# Nanobody variants against a Lactobacillaceae PRD domain-containing protein

Target, a PRD domain-containing protein from Lactobacillaceae: MSGMDEPWLTEDVQKVLREAHHQAETADALAYVFKLMRQAEIEPTELQLVILINHVSEMVDRSITGEQLPAVEPEMFAGVSPVALNIAGQLVNHLGNLSDSEKYVVSIHFETALQNS

Starting nanobody, numbered sequentially along the chain: EVQLVESGGGLVKPGGSLRLSCAASGFTLSLYVMAWFRQAPGKEREFVSAIILIGNTYYADSVKGRFTISRDNAKNSLYLQMNSLRAEDTAVYYCARGKEAYIEPDESDYDYWGQGTLVTVSS

Computed backbone of the complex, before any changes:
């Protein structure tokens, strides 16, 4: 798959892709996410990665259907770094048709991985 | 198999303290929002406290300043330290795993629950 590094195409990641409702779109989204994480030197654990990619698969589903997450209060995300928020914003813009809540929610996953390094 | 097992409940006098534990198995606790809820006799289950993935903590107004949620990621366990206990804290306390990476006070946003542990505050 173009844009995915071999180390992150573990059996668990491949399982998520096989079970995704929109496999092609999810694969594109994951390649984009992996690119963003490489650029920011984010190294998630395997378990963090699996949780993240399941969430991204659900974001892809919502992007396609137009279903929106409930509005969230930004103060609940105090402590999320500007790096994590920036990456989250880029992903949301890449997928399109997503509410601003998606940025805040997915930023948590990027932030937890950032705190590993 | 995802399991949550609460412990540490018991009888305590008003003003006393108690520490609840929740042992998680089948998943990594630190990757999810984890919460405590409670249900008093004849009442609906209500939100008590939560901790999110990055360690931020949240409390219902009724327990703020008296209760402290924490986790030990190495032991895959969640805790609730309850101080200055009052009769109205009498309830069955439940540990729950959130569906999303942010906090919701609504029980419908949690997909796995423990069996509960009874806390009785009585003089």
């Amino acid at each position: 798959m173009s844009g995915m590094d071999e180390p992150w195409l573990t059996e668990d990641v491949q399982k998520v892709l096989r079970e995704a409702h929109h496999q092609a779109e999810t694969a594109d989204a994951l390649a984009y996410v992996f690119k963003l994480m490489r650029q920011a030197e984010i190294e998630p654990t395997e378990l963090q990665l699996v949780i993240l990619i399941n969430h991204v698969s659900e974001m892809v589903d919502r992007s396609i259907t137009g279903e929106q997450l409930p509005a969230v209060e930004p103060e609940m995300f105090a402590g999320v770094s500007p790096v994590a928020l920036n990456i989250a914003g880029q992903l949301v813009n890449h997928l399109g048709n997503l509410s601003d809540s998606e940025k805040y929610v997915v930023s948590i996953h990027f932030e937890t991985a950032l705190q590993n390094s | 198999e995802v399991q949550l097992v609460e412990s540490g409940g018991g009888l305590v006098k008003p003003g006393g303290s108690l520490r609840l534990s929740c042992a998680a198995s089948g998943f990594t606790l630190s990757l999810y929002v984890m919460a405590w809820f409670r249900q008093a006799p004849g009442k609906e289950r209500e939100f008590v406290s939560a901790i999110i993935l990055i360690g931020n903590t949240y409390y219902a107004d009724s327990v703020k300043g008296r209760f402290t949620i924490s986790r030990d990621n190495a032991k895959n366990s969640l805790y609730l330290q309850m101080n200055s206990l009052r009769a109205e804290d009498t309830a069955v306390y439940y540990c729950a795993r959130g569906k999303e990476a942010y906090i919701e006070p609504d029980e419908s946003d949690y997909d796995y629950w423990g069996q509960g542990t009874l806390v009785t505050v009585s003089s």

All structures and effects on binding described here are computed predictions, not measurements.

## Round 1: I54Q and I103F

Two binder isoleucines change, I54 in CDR2 to polar glutamine and I103 in CDR3 to bulkier phenylalanine. Their original contacts are unknown because the starting design cannot be placed reliably on the target. Compared with that design, the pair produces looser predicted binding. The variant's placement is also uncertain, and neither change can be blamed alone. The starting design remains the current lead.

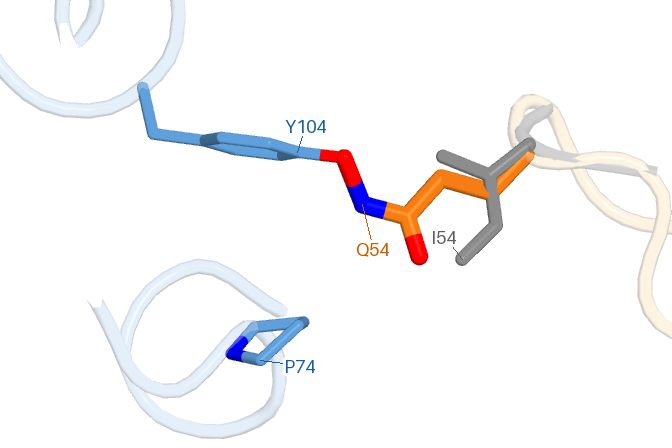
I54Q near target P74 and Y104, with the old binder laid onto the new pose, the old side chain gray, the new one orange and target residues blue. Dashes in these pictures mark polar contacts in a single prediction; some don't hold up in repeat predictions, and the text doesn't count them.

## Round 2: A101F

Binder A101 in CDR3, whose partners are undefined, gains an aromatic ring. The A101F variant is expected to lose affinity relative to the current lead. No dependable binding geometry emerges to explain why, and the change is dropped.

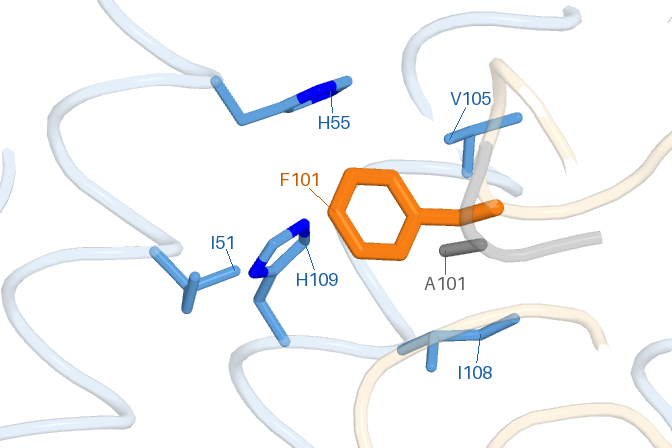
A101F with target I51, H55, V105, I108 and H109.

## Round 3: A101G

The same alanine loses its methyl group. After A101G, the binder is predicted to hold the target more loosely than the current lead does. Glycine may make CDR3 more flexible, but there are no reliable contacts to support an explanation. Alanine stays.

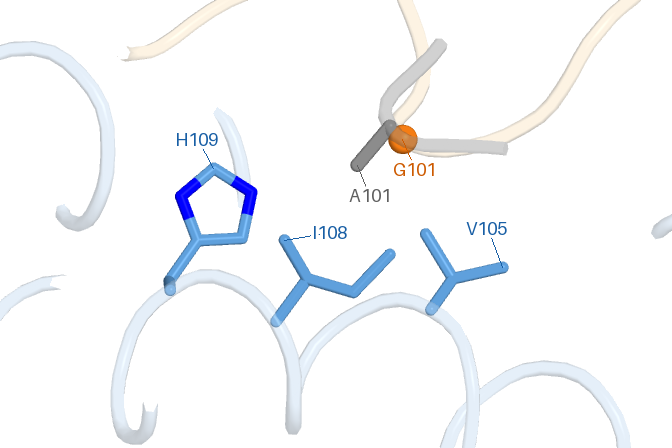
A101G beside target V105, I108 and H109.

## Round 4: L53G

Binder L53 in CDR2, also without assigned contacts, becomes glycine. With L53G, the modelled nanobody binds more loosely than the current lead. Its position is still unresolved, so lost hydrophobic surface is only a possible cause. Leucine is retained.

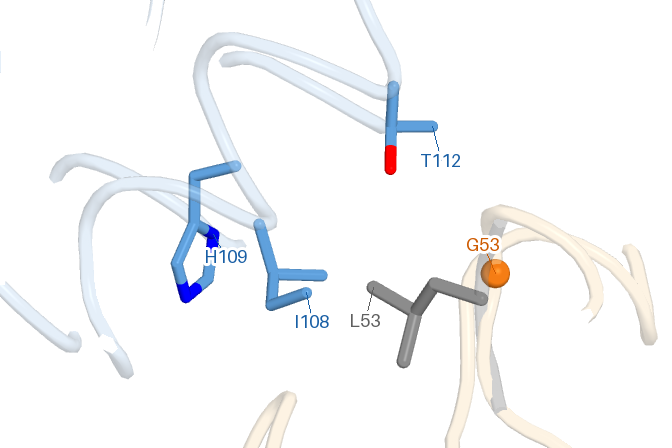
L53G near target I108, H109 and T112.

## Round 5: T28M

In CDR1, a longer, less polar methionine replaces binder T28, which has no established partner. Basically, T28M pushes predicted binding downward from the current lead. The complex is too uncertain to suggest a reason, and the change is set aside.

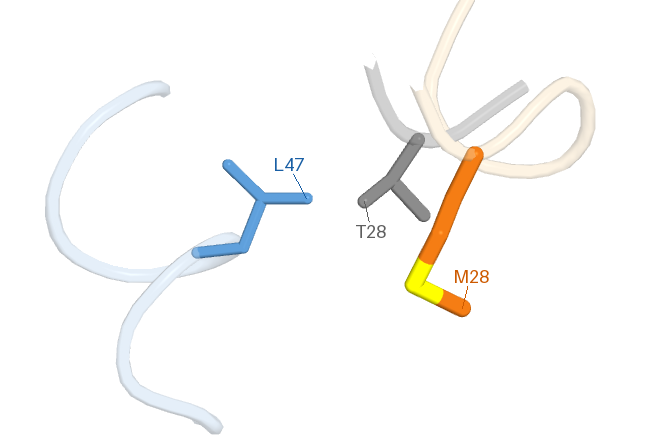
T28M shown with target L47.

## Round 6: Y58K

Binder Y58 in CDR2, its contacts likewise unknown, becomes a flexible, positively charged lysine. Compared with the current lead, Y58K produces tighter predicted binding.

The nanobody now has a well-defined position, with K58 forming a salt bridge to target E73 and resting against target M76. Lysine probably suits this spot because its tip complements the acid while its hydrocarbon stem can lie along the methionine. Y58K is carried forward.

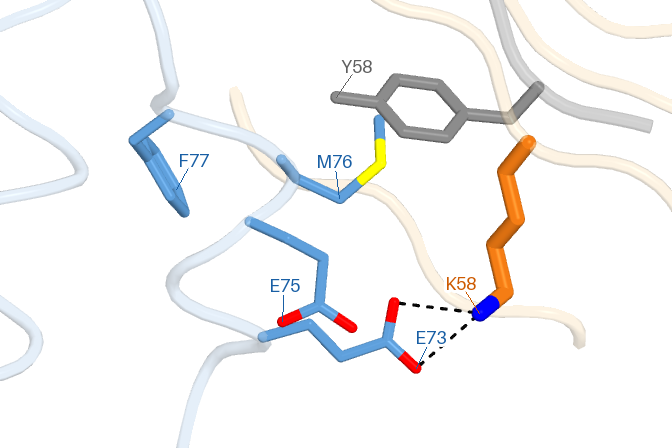
Y58K with target E73, E75, M76 and F77.

## Round 7: I52Y

Binder I52 in CDR2, which sits against target M76, becomes tyrosine. The I52Y variant is expected to lose a great deal of affinity relative to the current lead. It can no longer be placed reliably, perhaps because the long, rigid ring does not fit where isoleucine does. I52 stays.

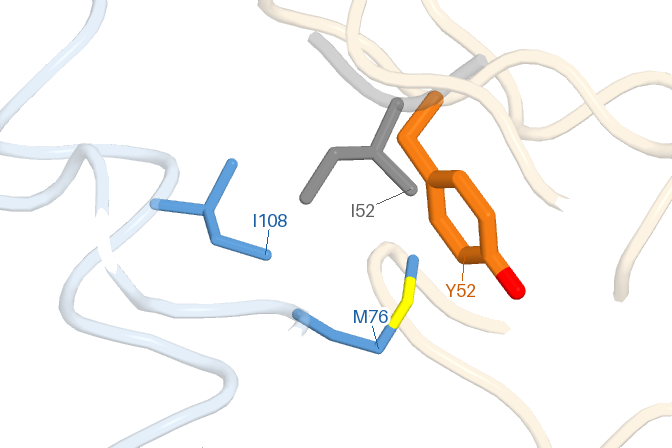
I52Y beside target M76 and I108.

## Round 8: A101F alongside K58

Phenylalanine again replaces binder A101, which in the current lead touches target I108. After A101F, the binder is predicted to hold the target more tightly, and the change is kept.

The ring reaches target I51, H55 and H109, plausibly covering helical surface that a methyl group cannot. Elsewhere, binder I54 gains target F77, and binder Y102 gains target L69 and P70. Binder I52 leaves target M76, binder L53 leaves target T112, and the K58 salt bridge is lost. The opposite outcome in round 2 suggests that the ring helps only once the nanobody has a settled position, here supplied by Y58K.

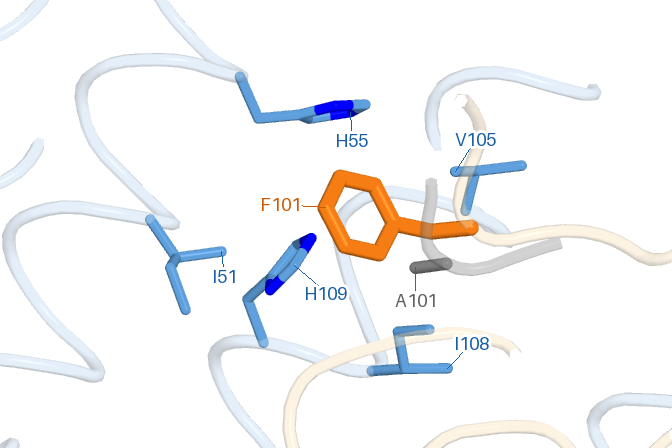
A101F among target I51, H55, V105, I108 and H109.

## Round 9: L53I

Binder L53, lying against target I108, becomes its isomer isoleucine. With L53I, the modelled nanobody binds about as well as the current lead. I53 keeps target I108 and adds T112, but the two similarly sized hydrophobic side chains seem interchangeable here. The change is not adopted.

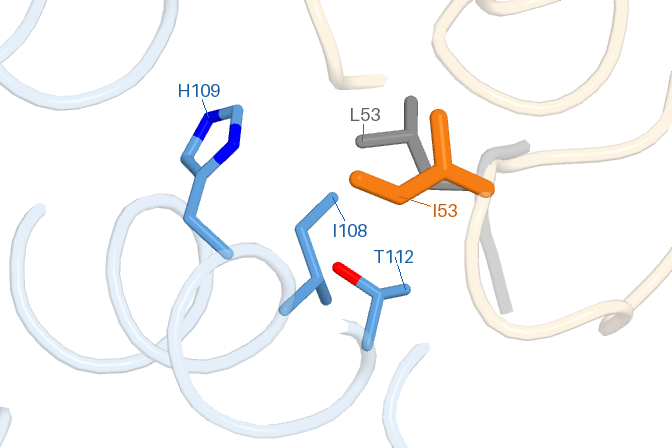
L53I with target I108, H109 and T112.

## Round 10: E104S

Binder E104 in CDR3, which only grazes target P70, becomes a small, neutral serine. Basically, E104S pushes predicted binding upward, and this variant becomes the current lead.

S104 has no persistent target partner, so new contacts do not explain the gain. One possibility is that glutamate pays a cost for bringing its charge near the interface without forming a salt bridge.

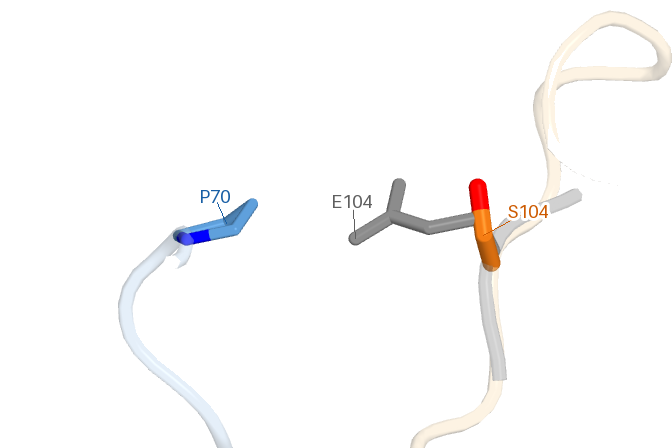
E104S near target P70.

## Round 11: L53P and E100T

Binder L53, touching target I108, becomes proline. In CDR3, binder E100, close to the similarly negative target E58, becomes threonine. Compared with the current lead, the pair produces tighter predicted binding, and both changes are carried forward.

P53 still meets target I108, which binder I52 now touches too. T100 makes no lasting target contact, and binder F101 loses target H55. Threonine may relieve charge repulsion, and proline may stiffen CDR2 while preserving a nonpolar contact, but their contributions cannot be separated.

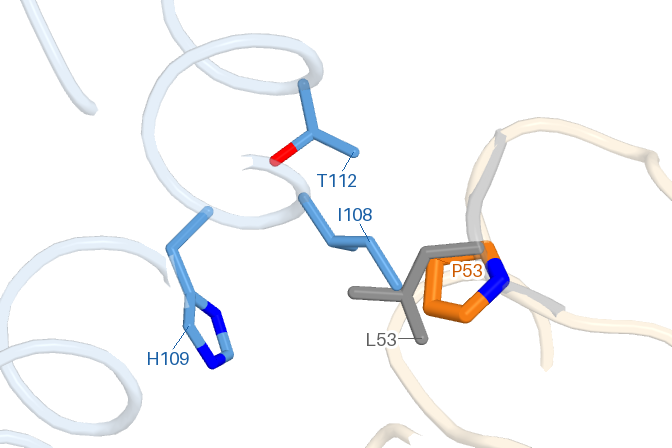
L53P beside target I108, H109 and T112.

## Round 12: F101S

Binder F101, seated against target I51 and H109, becomes serine. The F101S variant is expected to lose much of the current lead's affinity.

S101 touches target I108 and H109 and hydrogen-bonds to the latter, but no longer reaches I51. Binder I52 also loses target I108. The hydrogen bond apparently cannot make up for the ring's broad nonpolar surface. F101 stays.

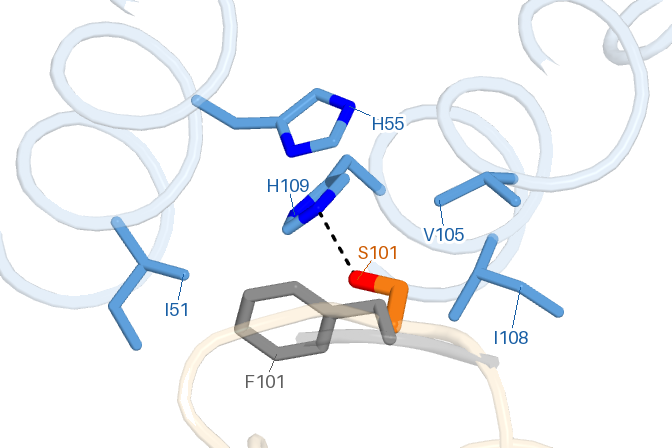
F101S with target I51, H55, V105, I108 and H109.

## Round 13: F101A

Binder F101, with the same contacts to target I51 and H109, reverts to alanine. After F101A, the binder is predicted to hold the target more loosely than the current lead does, so the ring is retained.

A101 touches only target I108, and binder I52 again loses that residue. The penalty is milder than with serine, which suggests that partly burying a hydroxyl adds to the cost of removing the ring.

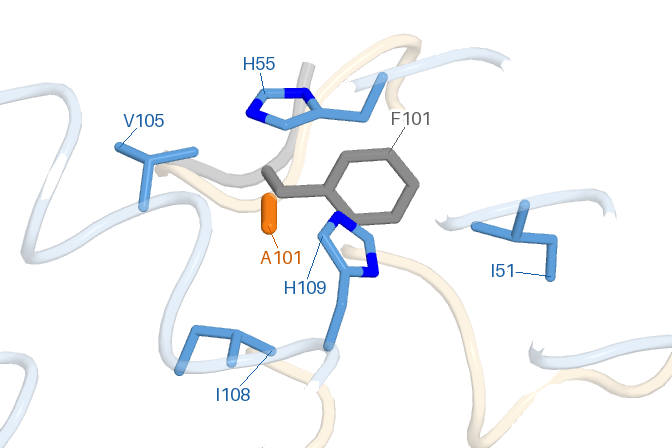
F101A among target I51, H55, V105, I108 and H109.

## Round 14: N56T and D109Y

Binder N56 in CDR2 becomes threonine, and D109 in CDR3 becomes tyrosine. N56 leans on target M76 and hydrogen-bonds to the target backbone at M76 and A78, while D109 has no regular target partner. With both changes, the modelled nanobody binds far more loosely than the current lead, and neither is kept.

T56 still touches target M76 but lacks the hydrogen bonds, and Y109 merely brushes target P70. Binder F101 gains target I108, while binder I54 loses target F77. Threonine may be too short to reach the backbone, although a cost from D109Y cannot be excluded.

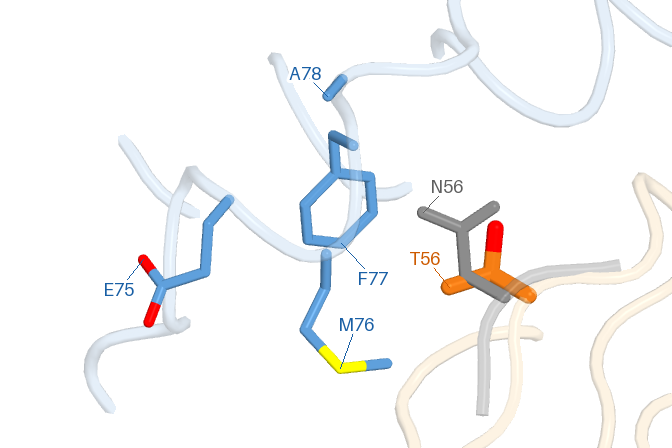
N56T beside target E75, M76, F77 and A78.

## Round 15: I103V

Binder I103, in glancing contact with target M76, is shortened by one carbon to valine. Basically, I103V pushes predicted binding upward, giving a new current lead.

V103 also just skims target M76, but binder I52 regains its contact with that methionine. The smaller side chain may act indirectly, letting CDR2 settle closer to the target.

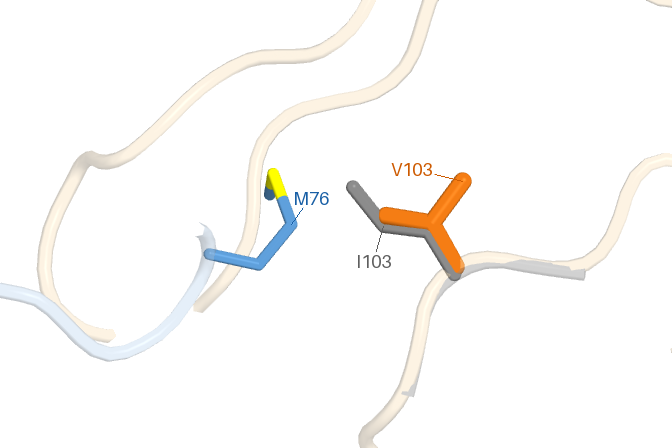
I103V near target M76.

## Round 16: L31V

Binder L31 in CDR1, which lies across the target's helical L47, Q48 and I51, becomes valine. Compared with the current lead, L31V produces looser predicted binding. V31 keeps target L47 and I51 but misses Q48, probably because it lacks leucine's reach. L31 stays.

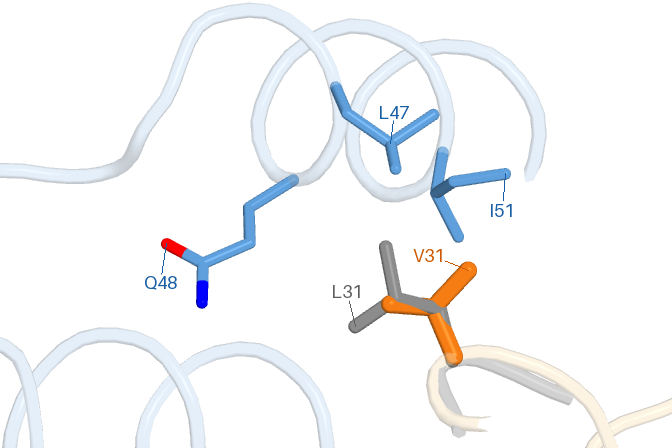
L31V with target L47, Q48 and I51.

## Round 17: I52V and Y102S

Binder I52, touching target M76 and I108, becomes valine. Binder Y102 in CDR3, nestled among target L69, P70, V72 and V105, becomes serine. The variant is expected to lose affinity sharply against the current lead, and both changes are dropped.

V52 keeps only target M76, and S102 makes just faint contact with target P70 and V105. Binder L31 and I54 lose target Q48 and F77, respectively. New contacts from binder N56 to the target E75 backbone, binder K58 to target E73 and binder T100 to target H55 do not compensate. Lost hydrophobic surface is the likely cause, though each change's share is unknown.

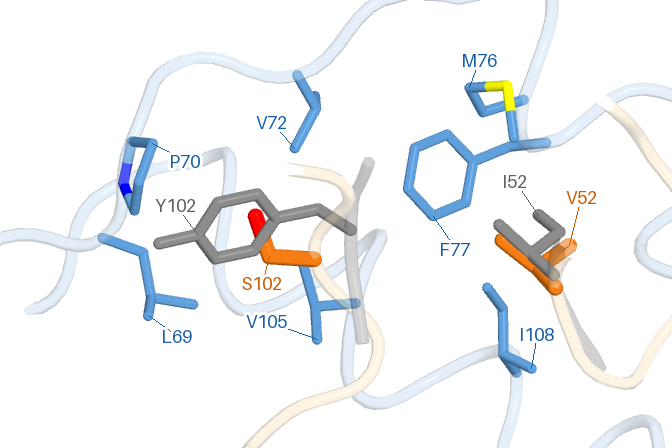
Y102S and I52V with target L69, P70, V72, M76, V105 and I108.

## Round 18: Y102R

Binder Y102, in its patch of target L69, P70, V72 and V105, becomes arginine. After Y102R, the binder is predicted to hold the target far more loosely than the current lead does. No trustworthy arrangement remains from which to read contacts, but a flexible, charged side chain is probably a poor substitute for a ring among these nonpolar residues. Y102 is retained.

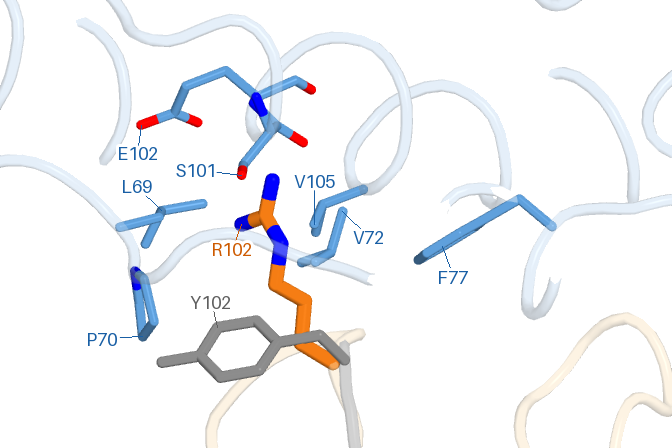
Y102R laid onto the earlier design's pose, near target L69, P70, V72, F77 and V105.

## Round 19: I52W

Tryptophan replaces binder I52, which bridges target M76 and I108. With I52W, the modelled nanobody binds far more loosely than the current lead. As with tyrosine here, its placement becomes uncertain, suggesting too little room for a large ring. Isoleucine stays.

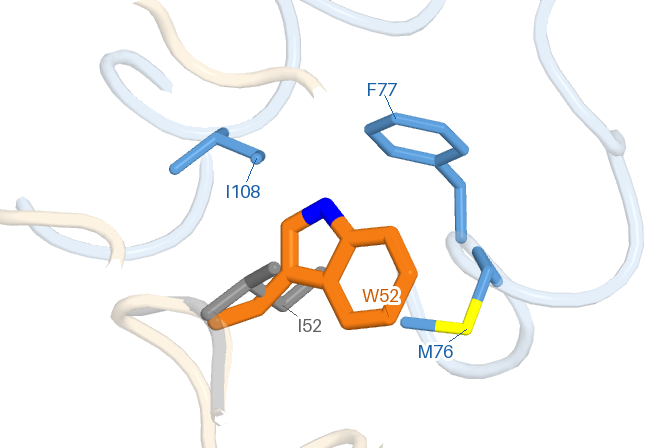
I52W laid onto the earlier design's pose, near target M76, F77 and I108.

## The design with L53P, Y58K, E100T, A101F, I103V and E104S

The round 15 variant ranks best overall. It is predicted to bind far better than the starting design, and its interface is modelled with confidence.

Its sequence: EVQLVESGGGLVKPGGSLRLSCAASGFTLSLYVMAWFRQAPGKEREFVSAIIPIGNTKYADSVKGRFTISRDNAKNSLYLQMNSLRAEDTAVYYCARGKTFYVSPDESDYDYWGQGTLVTVSS

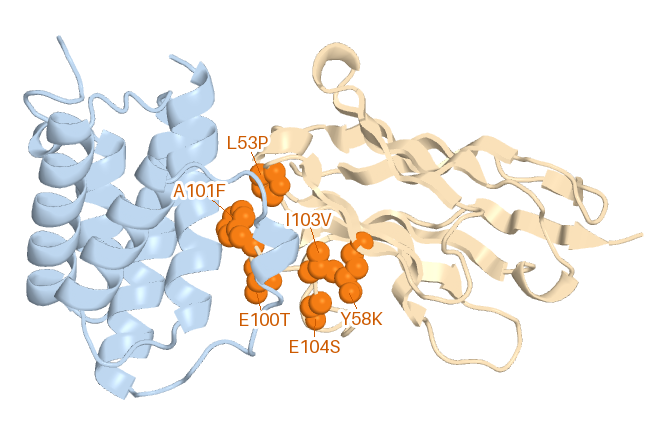
The whole final complex, with the target pale blue, the binder pale orange and side chains that differ from the start as orange spheres.

## What this target wants from a binder

The predictions favor a largely hydrophobic interface with aromatic residues in CDR3. Binder F101 meets target I51 and H109, while binder Y102 covers target L69, P70, V72 and V105. In CDR1, L31 spans target L47, Q48 and I51, and the untested binder Y32 also touches target I51.

In CDR2, they favor compact nonpolar side chains: I52 against target M76 and I108, P53 against target I108, and I54 against target F77, I108 and E111. Polar groups fasten the target's loop and adjoining helix. Binder N56 hydrogen-bonds to the target backbone at M76 and A78, and binder K58, resting on target M76, again forms its salt bridge to target E73 in the best design.

At the margins, the predictions prefer valine at binder position 103 and small, neutral residues at 104 and possibly 100. They argue against large rings at 52, shortening L31, small residues at 101 once K58 is present, and arginine at 102. Threonine at 56 and serine at 102 also look unfavorable, although each is tested only alongside another change.